Substitutions in a minibinder against a DUF4296 protein

The target is a DUF4296 domain-containing protein from Cytophagales.

Target sequence: MRTIKWAVMLIFLSCNENSKPPKDILGREKMAEILADIHMAESRVSKMNLRSMDSSVVVFSKLQQDIWAKYEVDSSLYNKSYSYYASNPEAMNSLYEIVTQKLEKTDTTSVKQ

Starting binder: SSRKEKISRIAELRLYMQDLEDALDNGLDVAAVVASVAASSGVDVDDVEDDDDSPEERARKLYKKLFKEILELWREIL

Predicted complex (target, then binder):
């Protein structure tokens, strides 16, 4: 457990405001793209039928790092945004209508090369 | 039971997992957060309430149980 995925924010108080993510909250469309990718990653791990939950967490953590890199976001910006949508039922419903549509489109795609 | 209800549950479980991560990362009262998530999430916590565990170990065990339910929900959807 040497690499603690939770030990990231020790230096927040050193006037790092210019190094923070460029937006306060991710917009609905981009947040939906990220969440759809997260949910596809969860589904992918579920299908692997790994022998332990420790292994499942490790594999998912790697997939999630790839998602952060793809969208050029970090966990801080994502978490702040998720909390906003979760605390606003109308925004959350609107967000998940888009997420659900993205997941359904992926399900109907037969082959992806 | 419906696909939308299961996805809604997945979204709820992710919020609880985020709360546990935030508590562990920011030095919040981990024991209080674990108790709150255990009470609100509805997951079986019999094996999380080990008196020998630190609050942080209980948080990690609860996190894994929440993630396990997410994976099980995806099996039911697919």
């Amino acid at each position: 457990m040497r690499t603690i995925k939770w030990a990231v924010m020790l230096i927040f108080l050193s006037c790092n405001e210019n190094s923070k993510p460029p937006k306060d909250i991710l917009g609905r469309e981009k947040m939906a793209e990220i969440l759809a990718d997260i949910h596809m990653a969860e589904s992918r791990v579920s299908k692997m039928n790994l022998r332990s939950m420790d292994s499942s967490v490790v594999v998912f953590s790697k997939l999630q790092q790839d998602i952060w890199a793809k969208y050029e976001v970090d966990s801080s910006l994502y978490n702040k945004s998720y909390s906003y949508y979760a605390s606003n039922p109308e925004a959350m419903n609107s967000l998940y209508e888009i997420v659900t549509q993205k997941l359904e489109k992926t399900d109907t795609t037969s082959v992806k090369q | 039971s419906s696909r939308k209800e299961k996805i809604s549950r997945i979204a709820e479980l992710r919020l609880y997992m985020q709360d546990l991560e935030d508590a562990l990362d920011n030095g919040l009262d981990v024991a209080a957060v674990v108790a709150s998530v255990a009470a609100s999430s509805g997951v079986d916590v019999d094996d999380v309430e080990d008196d020998d565990d630190s609050p942080e170990e209980r948080a990690r065990k609860l996190y894994k149980k929440l993630f396990k339910e997410i994976l099980e929900l995806w099996r039911e959807i697919l």

Every structure and outcome here comes from a model's predictions, with nothing measured in the laboratory.

1. Q: What does W74Y, in the binder's third helix, do to the starting design?

A: It makes binding far less likely, by the model. Trp74 rests against target His39, Glu42 and Ser43 and hydrogen-bonds to Glu42. The tyrosine candidate has no reliable placement, so a poorly fitting phenol is only a guess. The starting design remains the reference, the best so far.

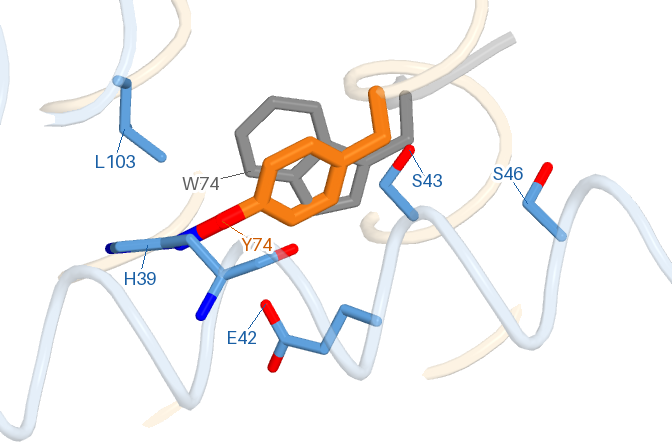
W74Y near target His39, Glu42 and Ser43, with the old side chain gray, the new orange and target residues blue. Dashes in these pictures mark polar contacts in a single prediction; the description keeps to bonds found in a majority of the models.

2. Q: How do A11N and I70G fare together?

A: They underperform badly in silico, leaving no trustworthy pose. In the reference, first-helix Ala11 touches target Tyr96 and makes a backbone hydrogen bond to Tyr82, while third-helix Ile70 leans on target Glu42. Asparagine could crowd its site, or glycine could loosen the helix.

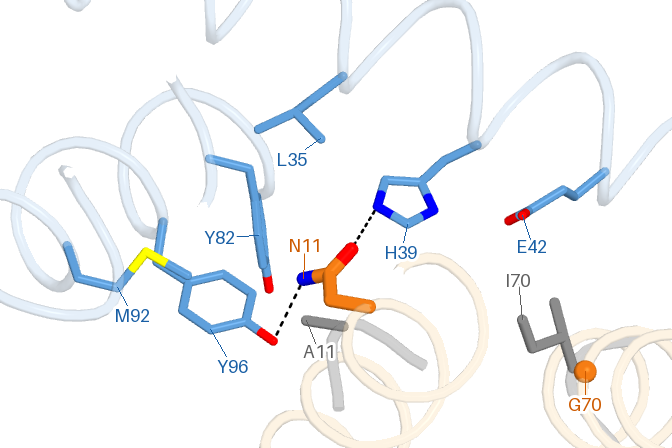
A11N and I70G with target Glu42, Tyr82 and Tyr96.

3. Q: What about R3F with I70M?

A: This candidate is a poorer predicted binder. At the start of the first helix, Phe3 exchanges salt bridges to target Glu104 and Asp107 for contact with Thr100. Met70 still meets target Glu42, but binder Leu71 loses its backbone hydrogen bond to target Ser46. Neither substitution can be singled out.

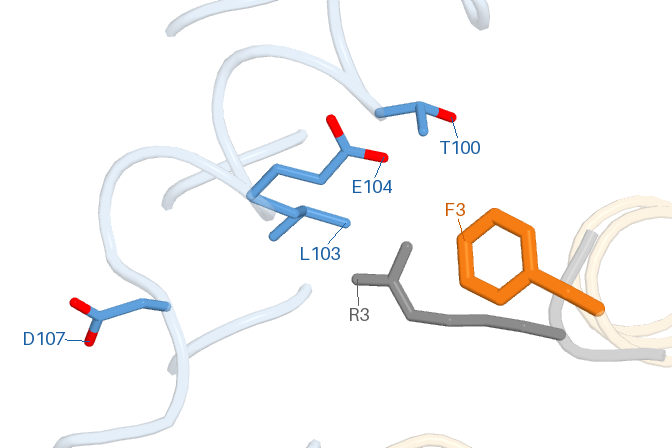
R3F beside target Thr100, Glu104 and Asp107.

4. Q: What follows from L15S in the first helix?

A: It is predicted to destabilize the complex greatly. Leu15 covers target Tyr82 and Ala86, which serine hardly reaches, and binder Arg3 also loses both salt bridges. This patch seems to need nonpolar bulk.

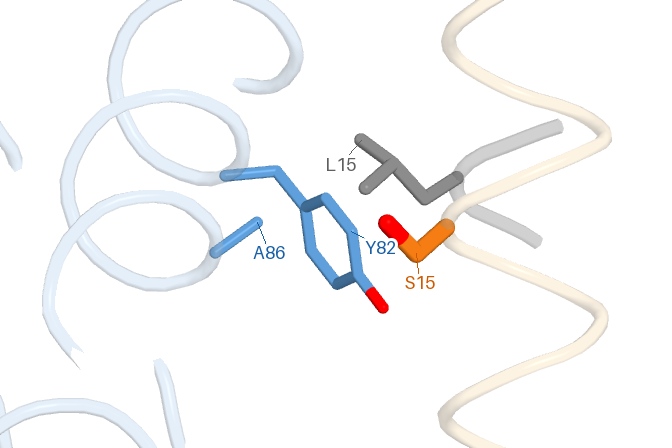
L15S facing target Tyr82 and Ala86.

5. Q: And Q18V, one turn further along?

A: It outperforms the reference in silico. Gln18 hydrogen-bonds to target Ser83 and the Asn79 backbone, whereas valine nestles against Asn79 and Tyr82. Binder Ile7 also gains contact with target Thr100, and binder Arg14 and Glu21 gain hydrogen bonds to target Tyr78 and Asn79, respectively. Compact nonpolar packing may suit this spot better than a flexible amide. This becomes the reference.

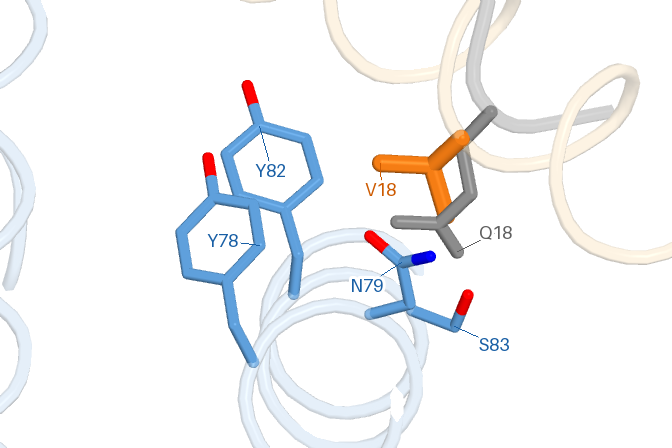
Q18V among target Asn79, Tyr82 and Ser83.

6. Q: What is the effect of F67L in the third helix?

A: It is expected to hurt. Phe67 spans target Met53, Ser56, Val57 and Phe60, and leucine keeps all but Ser56. The smaller side chain may cover this largely nonpolar patch less fully, at least in this background.

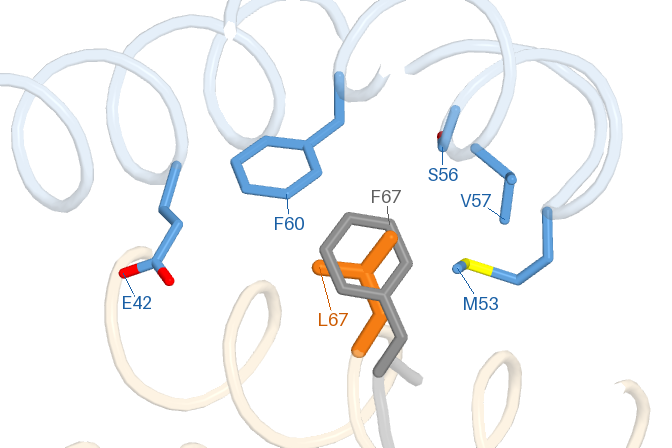
F67L with target Met53, Ser56, Val57 and Phe60.

7. Q: How does R14L combined with F67Y compare?

A: The pair gives a much poorer predicted binder. In the first helix, Leu14 keeps target Tyr82 but gives up arginine's contact with Ile38, salt bridge to Glu42 and hydrogen bond to Tyr78. Tyr67 retains phenylalanine's partners, though its hydroxyl might be costly to bury. Either could be responsible.

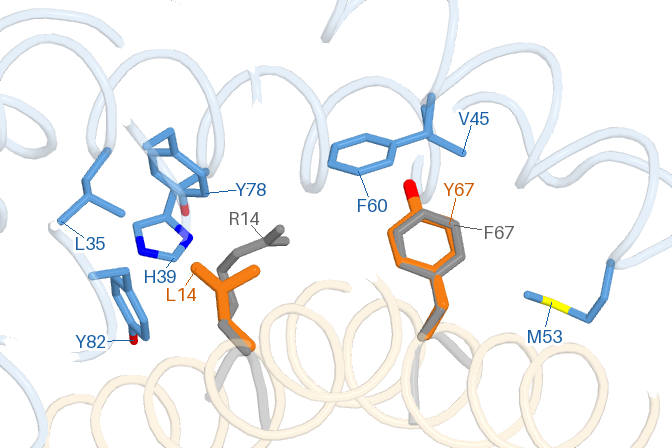
R14L and F67Y with target Met53, Phe60, Tyr78 and Tyr82.

8. Q: What does R14T do alone?

A: It makes binding more likely, by the model, and joins Q18V in the reference. Threonine touches only target Tyr82, while binder Trp74 gains target Leu103. Arginine's salt bridge is therefore dispensable, and its loss alone is unlikely to explain the previous candidate. A short side chain may let the helix settle more easily.

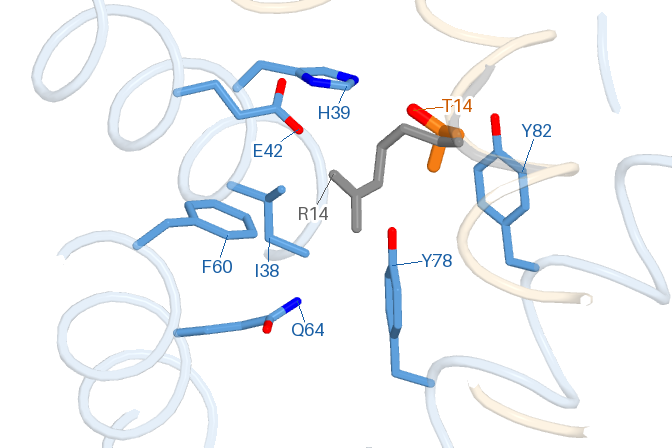
R14T near target Glu42, Tyr78 and Tyr82.

9. Q: What happens to F67L with Thr14 in place?

A: The prediction is essentially unchanged, and Phe67 stays. Leucine again misses target Ser56, but binder Lys64 now reaches target Val57, perhaps compensating. The cost of a substitution can depend on the surrounding sequence.

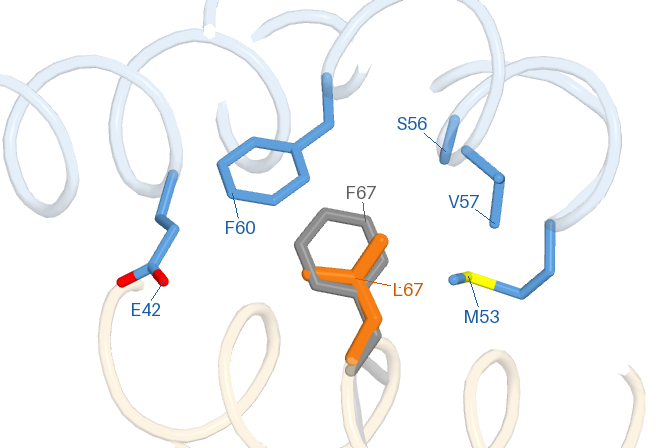
F67L in the Thr14 background, with target Met53, Ser56, Val57 and Phe60.

10. Q: How do I10M, in the first helix, and F67W perform together?

A: They are predicted to destabilize the complex severely. Ile10 only grazes target His39 and Glu42, whereas Met10 lies against Tyr96, and Trp67 adds target Val45. The binder shifts, and its Ala11 loses both the hydrogen bond to target Tyr82 and the contact with Tyr96. Added bulk at either position may displace the first helix.

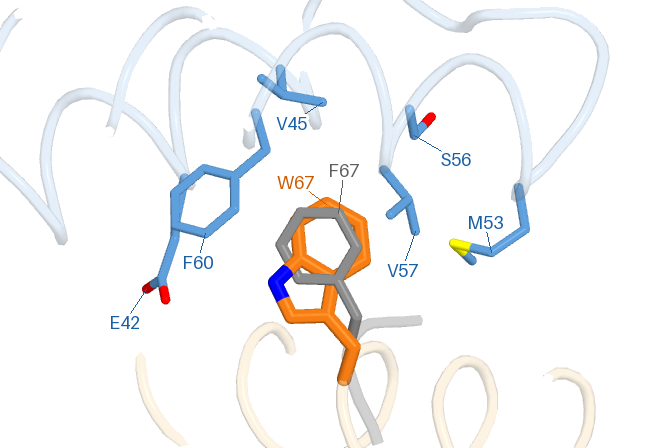
F67W with target Val45, Met53, Ser56, Val57 and Phe60.

11. Q: What does I77T, late in the third helix, change?

A: It performs about like the reference in silico and is not kept. Neither residue touches the target consistently, which probably explains the tolerance, although binder Ile7 loses target Thr100.

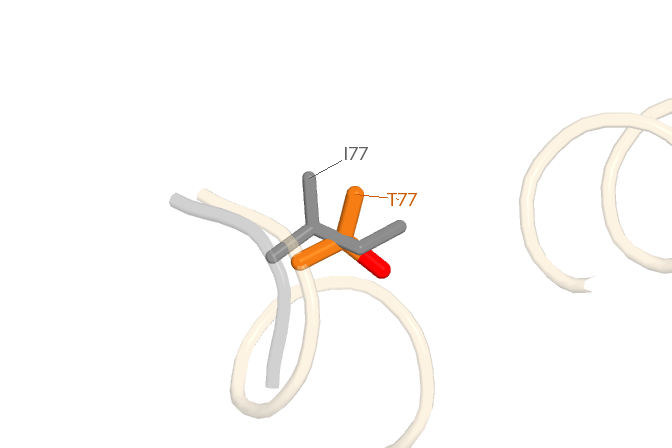
I77T, with no target residue near enough to draw.

12. Q: What about R75Q with I77F?

A: The pair is expected neither to help nor to hurt, and the reference stands. Near the end of the third helix, Gln75 preserves arginine's hydrogen bonds to target Asn49 and the Ser46 backbone, suggesting that a neutral donor suffices. Phe77 finds no lasting partner.

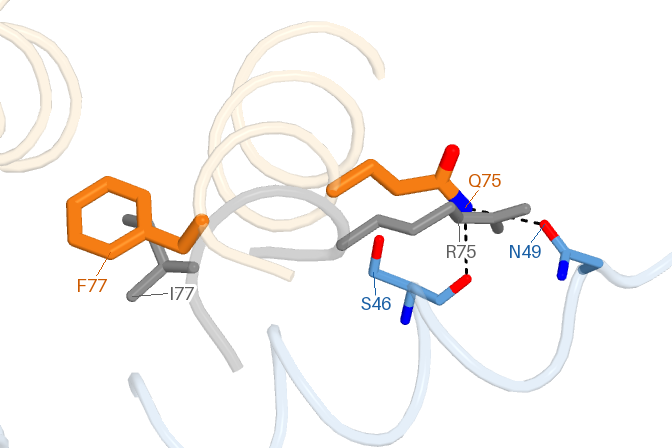
R75Q and I77F with target Ser46 and Asn49.

13. Q: How does I70K fare?

A: It is an equally good predicted binder, roughly, so Ile70 stays. Lysine keeps the contact with target Glu42 and adds a salt bridge. Binder Leu71, however, loses target Val45, Met53 and its hydrogen bond to Ser46, possibly cancelling any gain.

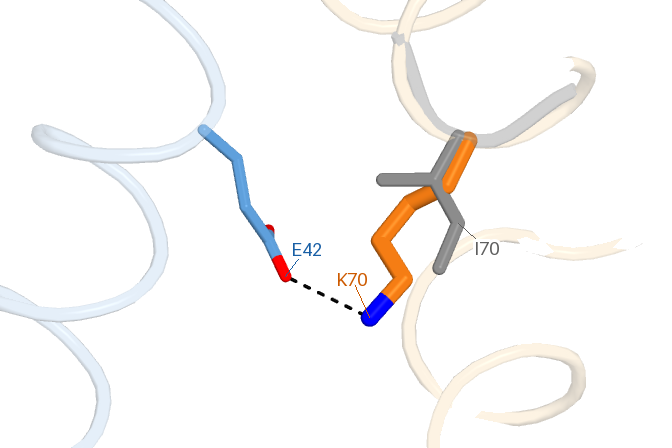
I70K beside target Glu42.

14. Q: And I77K?

A: Binding is about as likely as before, by the model, and the reference holds. A few contacts change elsewhere, but lysine, like threonine and phenylalanine, never settles on the target from this position.

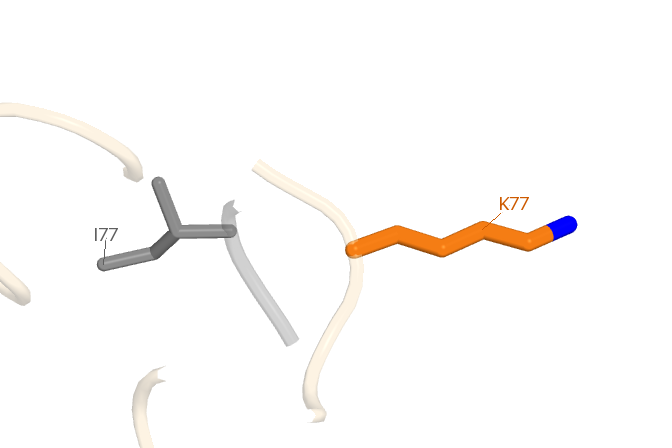
I77K, with the old binder overlaid on the new pose and no target residue close enough to draw.

15. Q: What comes of E49F, in a binder loop, together with W74L?

A: The pair is predicted to stabilize the complex and is carried into the reference. Binder position 49 has no persistent target contact either way. Leu74 keeps target His39, Glu42 and Ser43 without tryptophan's hydrogen bond, and binder Leu78 takes over the contact with target Leu103. Leucine may fit where tyrosine apparently does not, but neither substitution is tested alone, so credit cannot be assigned.

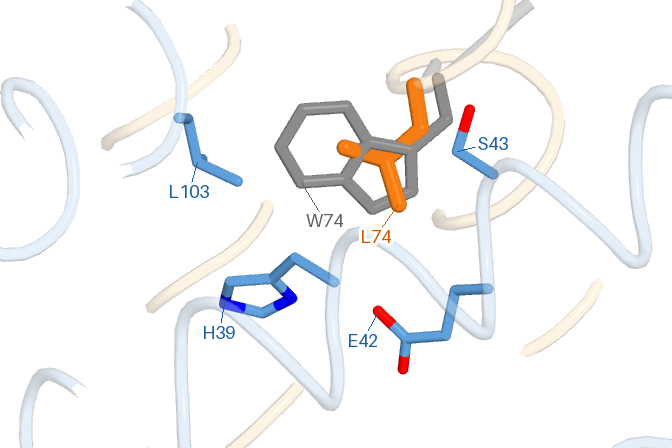
W74L with target His39, Glu42, Ser43 and Leu103.

16. Q: What does K68N do in the third helix?

A: It is expected to hurt considerably. Lys68 lies against target Met53, while asparagine merely brushes Ser46. The binder moves, and its Ala11 again loses target Tyr82 and Tyr96. Lysine's long hydrocarbon stem may help hold the pose, and asparagine is also less suited to a helix.

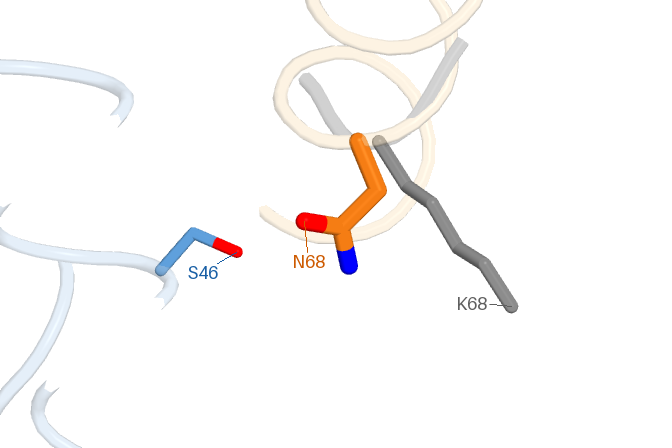
K68N near target Ser46, with the old binder overlaid on the new pose.

17. Q: What is the effect of M17S in the first helix?

A: It makes little difference in silico and is not adopted. Met17 only skims target Glu42, and serine makes no regular contact. Binder Ile70 also loses Glu42, with no evident cost.

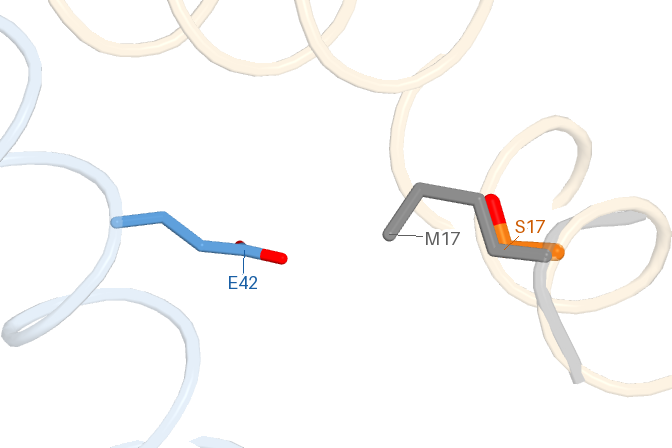
M17S near target Glu42.

The best design is candidate 15, carrying R14T, Q18V, E49F and W74L. It is a far better predicted binder than the starting design, and its modelled interface is confident.

Final binder: SSRKEKISRIAELTLYMVDLEDALDNGLDVAAVVASVAASSGVDVDDVFDDDDSPEERARKLYKKLFKEILELLREIL

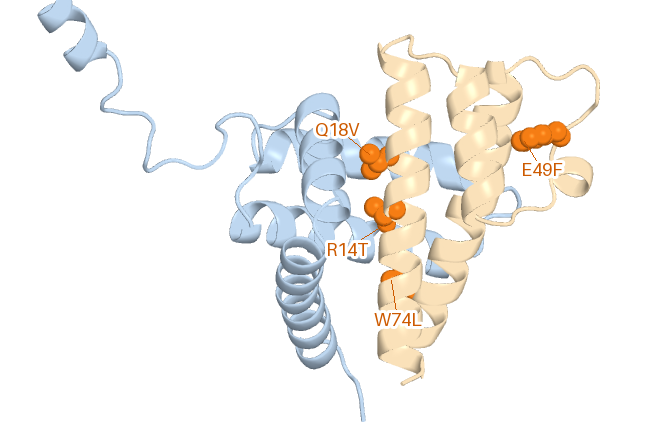
The final complex, with the target pale blue, the binder pale orange and the substituted side chains as orange spheres.

The predictions favor a binder that lays two helices on the target, mostly through nonpolar contacts. On the first, Ile7 and a small Ala11 meet target Tyr96, while a short Thr14, a bulky Leu15 and a compact Val18 surround target Tyr82. On the third, Phe67 covers target Met53, Val57 and Phe60, the long Lys68 lies on Met53, and Leu71 and Leu74 follow the stretch from target His39 to Ser46. Binder Lys64 pairs with target Asp54, and a donor at binder position 75 reaches target Ser46 and Asn49. Binder positions 17 and 77 appear permissive.

The predictions disfavor serine at binder position 15, asparagine at 68 and tyrosine at 74. Larger aromatics at 67 are suspect, as are Asn11 and Gly70, though each appears only in a paired substitution. Extra contacts or a new salt bridge bring no automatic reward, and both large losses involving a shifted binder pull its Ala11 off target Tyr82 and Tyr96.